The target is a CVNH domain-containing protein from Rhodobacterales.

Target sequence: MKTILALGFVAAATAASADGYGFRTPSGNIYCNGSVEADEILCSIVERSGPPAAPDSGACPAVWGHHVRLDRNGPAQIICGPPPRKSSYSDVADYGVSARFGQIACRSEKTGLQCENPAGHGFLLSRAAQRIW

Starting minibinder: MAVTIYRVLISGDDKKKVKKVFSKDVGKELKKFAKVFVKNFRSQEHKGIYMYQVDGEVEIDKVLELDKRLFKLFEKKGIEGDIYYLPKEFLRKR

Modelled complex:
């Protein structure tokens, strides 16, 4: 009898199971890395439109608006990073699947990837819109 | 000069290969550019995939070069990998 709790998923996931490293959405346009120990997730979106979810104060030496960080307690934050590339991570969060990184819960949908922490902060990444709270 | 936190990780299904690439190739590239925080090293296995990650600091004006070198290395070695950059204040341990 194998414990199911070690997988960290809430719903009946198909094959997408992440236990604190990397996963992607089916197209690879959105990908994430996380740490169960740090209760932290970092996600990136390759193709996106619209203004960044938060303004760049002019300090980013690379690309702004494509990368987001969320930890256990605080608001999601847009972060600076290199030009993102479509992910080929083998761990895929199929549409309709939920995943957890510690206490951070994510849900993958055709319309985007949404993650939230226990304090009610989160983000949505999609081609059409990126939002943080 | 201004710095940012980086987090590098790589993964693959061949434990010896991933570990060797991480310690030798990735480690060599990081030492050229940046400070490595060895206490932020992590390793994990899940469903036959092995992952290694580490955090450190890099000067902001070297960010794009570090990215280019690491992704070229990942492609050359046939390894999945990524890097992130975080604001300096995330290193403040308090």
């Amino acid at each position: 009898m194998k414990t199911i709790l070690a997988l960290g998923f809430v719903a009946a996931a198909t094959a997408a199971s992440a236990d604190g490293y990397g996963f992607r959405t089916p197209s690879g346009n959105i990908y994430c890395n996380g740490s169960v120990e740090a209760d932290e997730i970092l996600c990136s979106i390759v193709e996106r439109s619209g203004p960044p979810a938060a303004p760049d104060s002019g300090a980013c030496p690379a690309v702004w608006g494509h990368h987001v960080r969320l930890d256990r307690n605080g608001p999601a934050q847009i972060i600076c990073g290199p030009p993102p590339r479509k992910s080929s991570y083998s761990d895929v969060a199929d549409y309709g699947v939920s995943a957890r990184f510690g206490q951070i819960a994510c849900r993958s949908e055709k319309t985007g990837l949404q993650c939230e922490n226990p304090a009610g902060h989160g983000f949505l990444l999609s081609r059409a819109a990126q939002r943080i709270w | 000069m201004a710095v940012t936190i980086y987090r590098v990780l790589i993964s693959g299904d061949d434990k010896k290969k991933v570990k060797k690439v991480f310690s030798k190739d990735v480690g060599k590239e990081l030492k050229k550019f940046a400070k490595v925080f060895v206490k932020n090293f992590r390793s994990q296995e899940h469903k036959g995939i092995y992952m290694y990650q580490v955090d450190g600091e890099v000067e902001i004006d070297k960010v794009l070069e570090l990215d280019k070198r690491l992704f070229k290395l990942f492609e050359k070695k046939g390894i999945e990998g990524d890097i992130y950059y975080l604001p300096k204040e995330f290193l403040r341990k308090r």

All structures and outcomes described here are computed predictions, and none has been measured experimentally.

Round 1 makes H46L in a binder loop, where the histidine rests against the target's D19 and Y21. The substitution is predicted to weaken binding. The model finds no reliable placement for the variant, so perhaps leucine lacks a polarity or shape that this site needs.

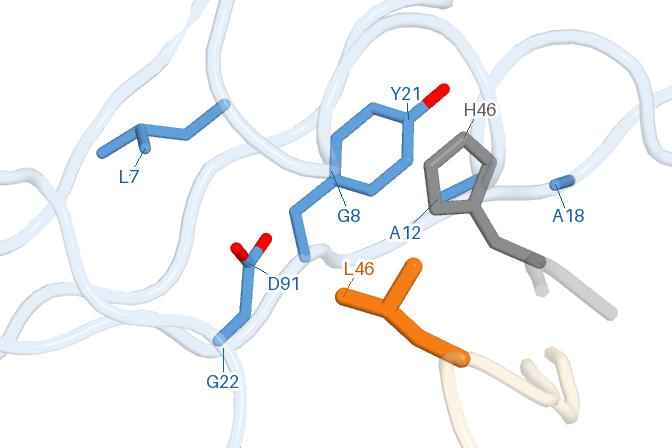
H46L, with the old side chain gray, the new one orange and target residues, including A18, Y21 and D91, blue. The close-ups each come from a single predicted structure, whose polar contacts are dashed; the description keeps to bonds found in a majority of the models.

Round 2 tries L64W in the binder's second helix, replacing a leucine that touches target A62. The result is a poorer predicted binder. Its docking is uncertain, and the large indole may be hard to fit beside this target loop.

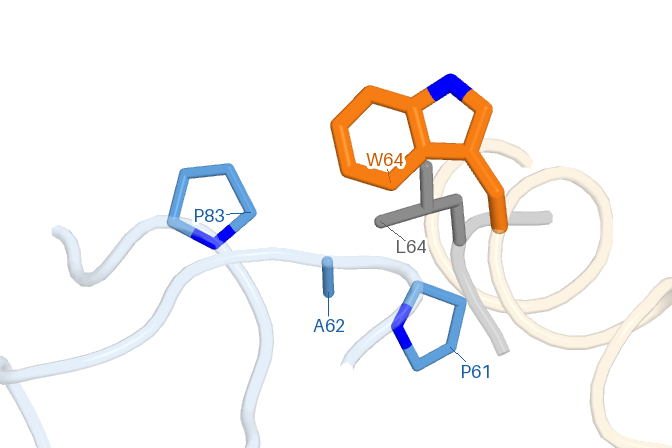
L64W beside target P61, A62 and P83.

Round 3 combines R7Y and L9I in the binder's first strand with I60V in its second helix. R7 forms a salt bridge with target E40, L9 touches target N33, and I60 meets target P61. Together the substitutions are predicted to be neutral and are not kept. In a shifted pose, Y7 hydrogen-bonds to target E40 and R69, I9 still meets N33, and V60 only grazes the target. Binder Y6 also gains a hydrogen bond to R69, so new interactions may offset packing lost at binder H46, L64 and D67.

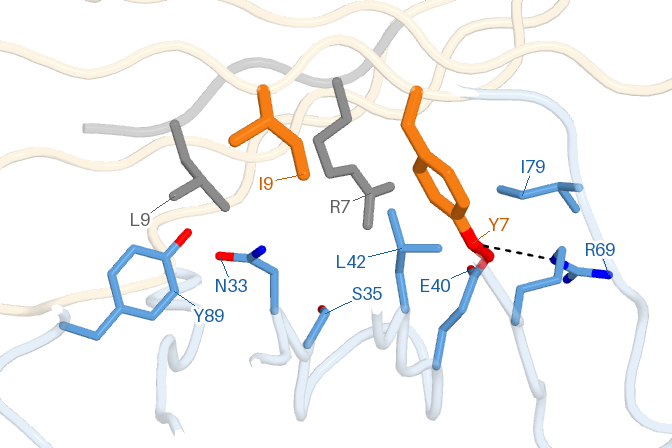
R7Y and L9I with target N33, E40, L42 and R69.

Round 4 returns to the binder leucine next to target A62 with L64F. By the model, this variant is less likely to bind. As with tryptophan, no dependable pose emerges, which suggests that the position has little room for an aromatic ring.

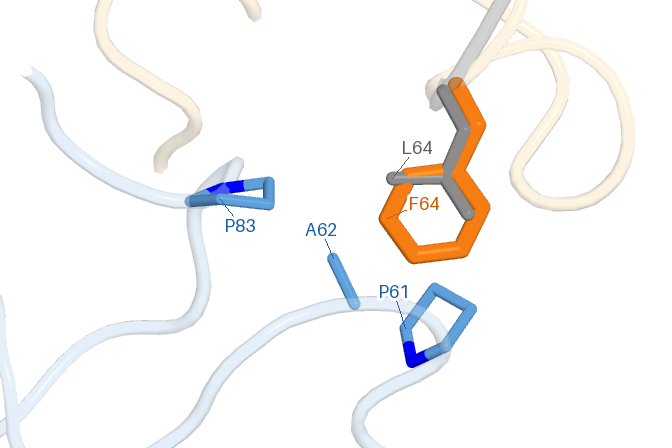
L64F overlaid on the earlier pose, near target P61, A62 and P83.

Round 5 makes Y84T in the binder's fourth strand, where the tyrosine hydrogen-bonds to target N33 and lies against N33 and L42. The change is predicted to be deleterious. The variant cannot be placed with confidence, and threonine is probably too short to reproduce the ring's packing or its hydroxyl's reach.

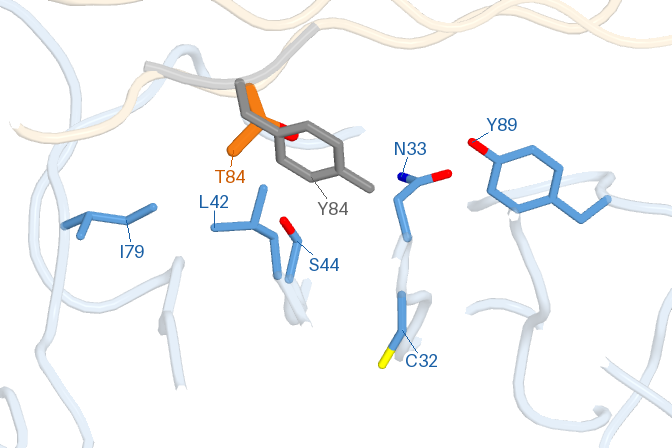
Y84T overlaid on the earlier pose, with target N33, L42 and I79.

Round 6 reverses a charge with D67R. This aspartate in the binder's second helix touches target P82 and pairs with target R85. Predicted binding weakens. No clear complex results, and repulsion between the new arginine and R85 is a plausible cause.

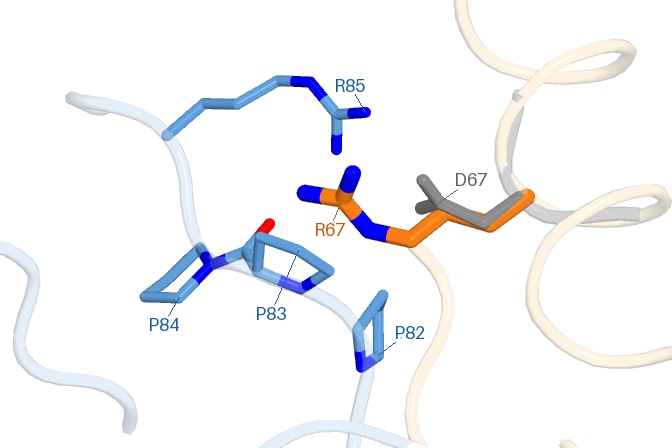
D67R overlaid on the earlier pose, near target P82 and R85.

Round 7 introduces Q44S, shortening a binder loop residue that leans on target G20. Predicted binding is essentially unchanged, so the starting design remains the running best. The serine hydrogen-bonds to the G20 backbone, while the pose shifts and binder L64 leaves target A62. One modest interaction seems to substitute for another.

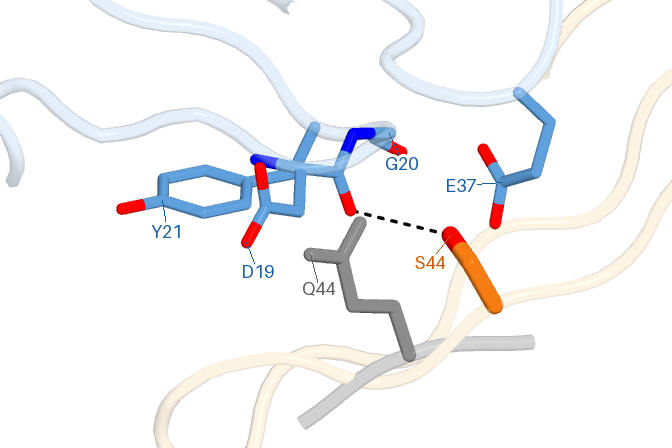
Q44S with target D19, G20, Y21 and E37.

Round 8 tests H46E at the binder histidine beside target D19 and Y21. This gives a poorer predicted binder. Its position on the target is unresolved, though a carboxylate near D19 would be expected to meet repulsion.

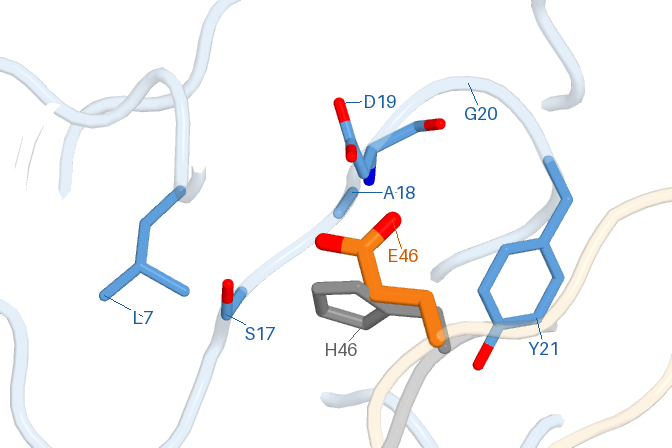
H46E overlaid on the earlier pose, beside target D19, G20 and Y21.

Round 9 makes Y85D in the binder's fourth strand, where the ring lies along target C80, G81 and P82. The substitution is predicted to weaken binding greatly. The model settles on no convincing pose. A small charged group probably cannot replace a broad ring against backbone and proline, and would be costly to bury.

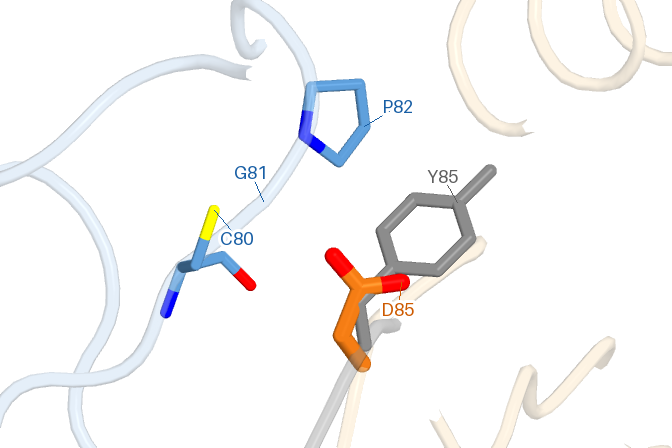
Y85D overlaid on the earlier pose, against target C80, G81 and P82.

Round 10 brings together R7Q, M51F and E80R, on the binder's first, third and fourth strands. R7 pairs with target E40, M51 touches target Y21, and E80 hydrogen-bonds to target S88. The combination is predicted to be deleterious. It yields no trustworthy pose, and although lost polar pairings or added bulk could be responsible, no single substitution can be blamed.

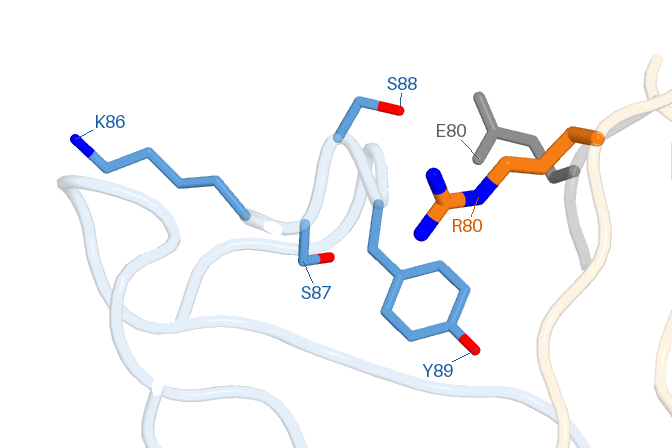
E80R near target K86, S87, S88 and Y89.

Round 11 swaps the binder leucine facing target A62 for a polar residue, L64N. The predicted effect is neutral, and leucine is retained. Asparagine only brushes target P61. Alongside the aromatic variants, this suggests that avoiding bulk matters more here than hydrophobic contact.

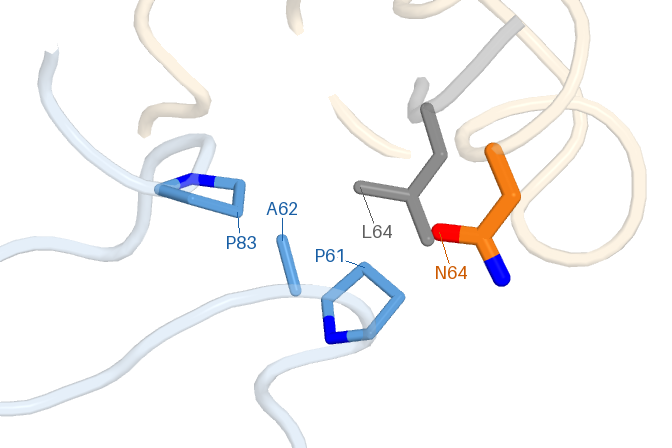
L64N beside target P61, A62 and P83.

Round 12 makes D67E, lengthening the binder acid that contacts target P82 and R85. It is predicted to strengthen binding greatly and becomes the running best. The glutamate still touches P82 but lacks the salt bridge to R85, while binder Y85 trades target P82 for A62. These contacts do not explain so large a gain.

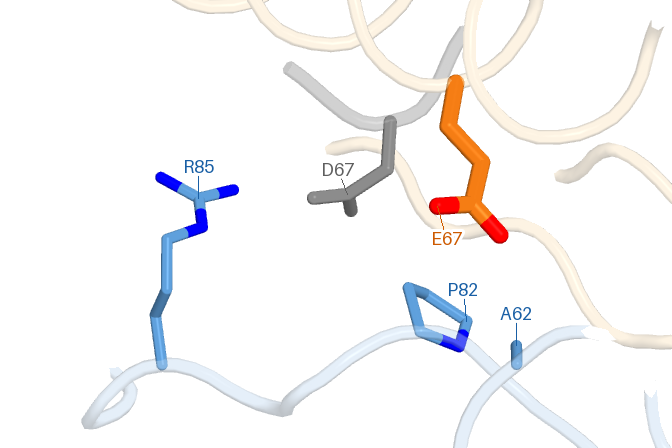
D67E with target A62, P82 and R85.

Round 13 applies H46Y to this new running best, in which the binder histidine hydrogen-bonds to the backbone and side chain of target D19 and also touches target G20. By the model, the variant is far less likely to bind. It has no well-defined pose, and the longer tyrosine probably cannot match the imidazole's hydrogen-bond geometry.

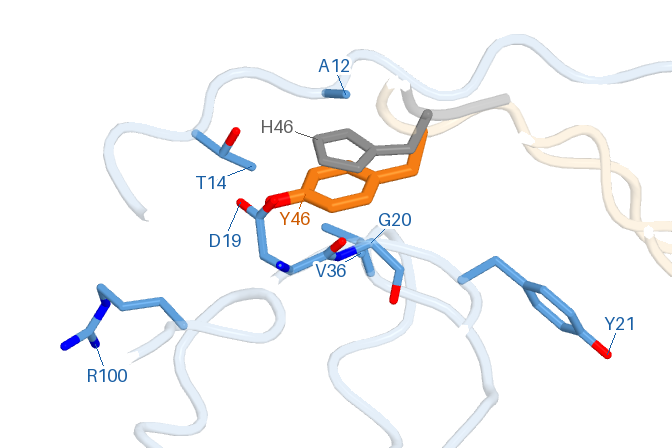
H46Y overlaid on the earlier pose, near target D19, G20 and Y21.

Round 14 tries M51P in the binder's third strand, where methionine rests on target Y21. Predicted binding stays about level, and the substitution is set aside. Proline keeps the Y21 contact, and binder Y84 gains a hydrogen bond to target S44. A compact nonpolar ring appears to be enough here.

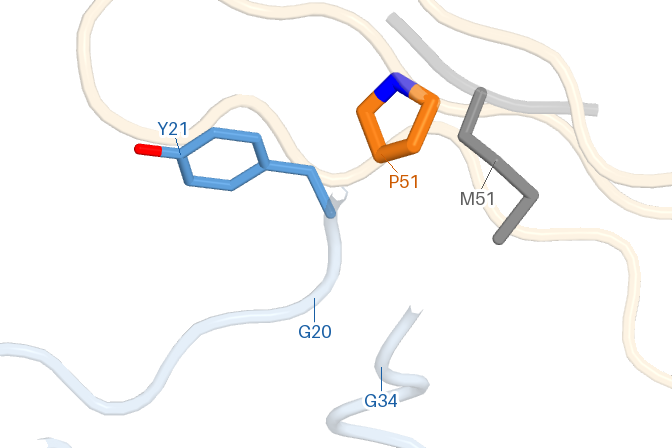
M51P with target G20, Y21 and G34.

Round 15 combines H46Y, M51P and Q53M. Binder H46 engages target D19 and G20, M51 meets target Y21, and Q53, also in the third strand, has no consistent partner. The set is predicted to weaken binding. In a shifted pose, Y46 lies against Y21 without the D19 hydrogen bonds, P51 only skims D19 and G20, and M53 finds no lasting contact. Binder R42 gains a salt bridge to target E37, while binder K47 loses one to target D91. H46Y is the likeliest cause, given its effect alone.

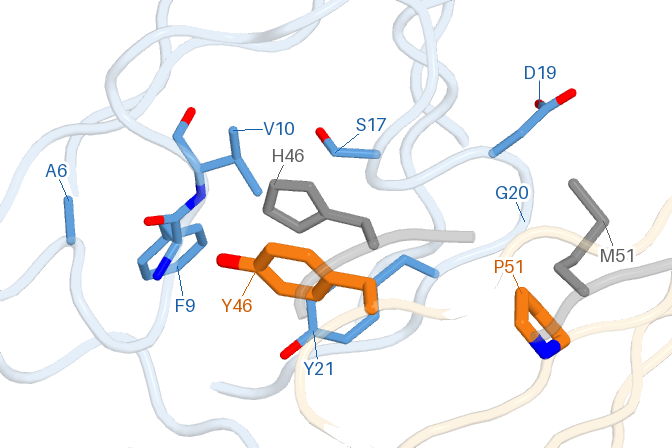
H46Y and M51P with target S17, D19, G20 and Y21.

Round 16 groups M51P, G56A and E67D. Binder M51 touches target Y21, G56 in the third strand has no stable contact, and E67 sits against target P82. The combination is predicted to be beneficial and becomes the running best. P51 and D67 keep those partners as the pose shifts. Binder D82 gains packing against target Y31 and a hydrogen bond to target Y89, binder K47 settles against target D91, and binder V63 leaves target P61. The new seating may explain the gain, but no substitution can take the credit alone, and the set undoes the previously favorable D67E.

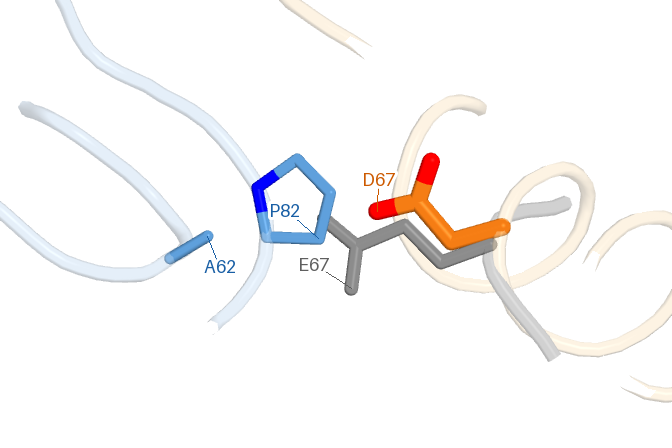
E67D beside target A62 and P82.

Round 17 adds Q53M to that design, replacing a binder glutamine that still has no steady hold on the target. The variant is a better predicted binder and is kept. Methionine now lies against target D19, G20 and S35. As the pose shifts, binder H46 reaches target S17, and binder K47 and I49 close on target Y21, with K47 giving up its packing against target D91. The flexible nonpolar chain seems to fill a space at this loop. It makes no such contact in round 15, so its value probably depends on the surrounding sequence.

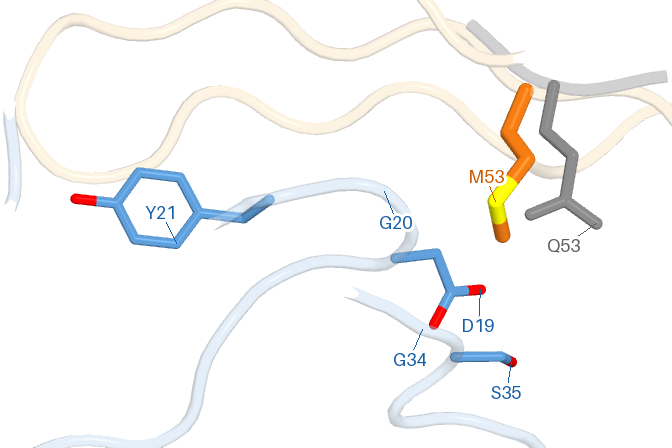
Q53M with target D19, G20, Y21, G34 and S35.

The round 17 design is the best overall, a far better predicted binder than the start, with a confidently modelled interface. It carries M51P, Q53M and G56A, with position 67 back at aspartate.

Final sequence: MAVTIYRVLISGDDKKKVKKVFSKDVGKELKKFAKVFVKNFRSQEHKGIYPYMVDAEVEIDKVLELDKRLFKLFEKKGIEGDIYYLPKEFLRKR

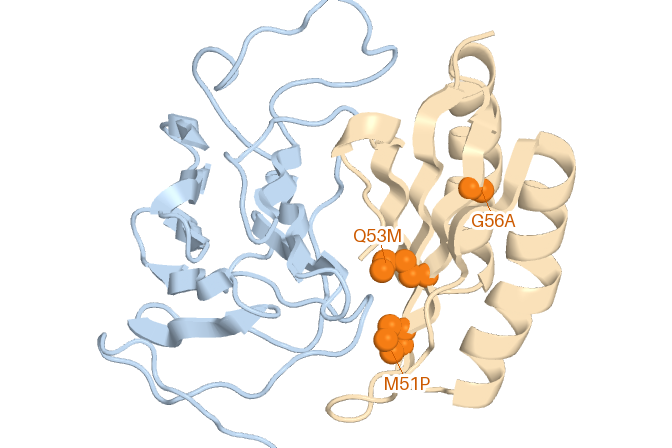
The whole final complex, with the target pale blue, the binder pale orange and side chains that differ from the start as orange spheres.

The predictions favor a binder whose fourth strand keeps two aromatic rings: Y84 against target N33, L42, H67 and I79, and Y85 along target C80 to P82, with a backbone hydrogen bond to C80. Polar contacts accompany them, from binder D82 to target Y31 and Y89, binder E80 to target S88, and binder R7 to target E40, although none of these is tested alone.

At the target's D19 to Y21 loop, the predictions favor histidine at binder position 46, proline or methionine at 51, and methionine at 53 in the final background. On the binder's second helix, they favor a modestly sized residue at 64 and an acid at 67, whose best length may depend on context. The changes to avoid are leucine, glutamate or tyrosine at 46, aromatic bulk at 64, arginine at 67, and short polar replacements for the tyrosines at 84 and 85.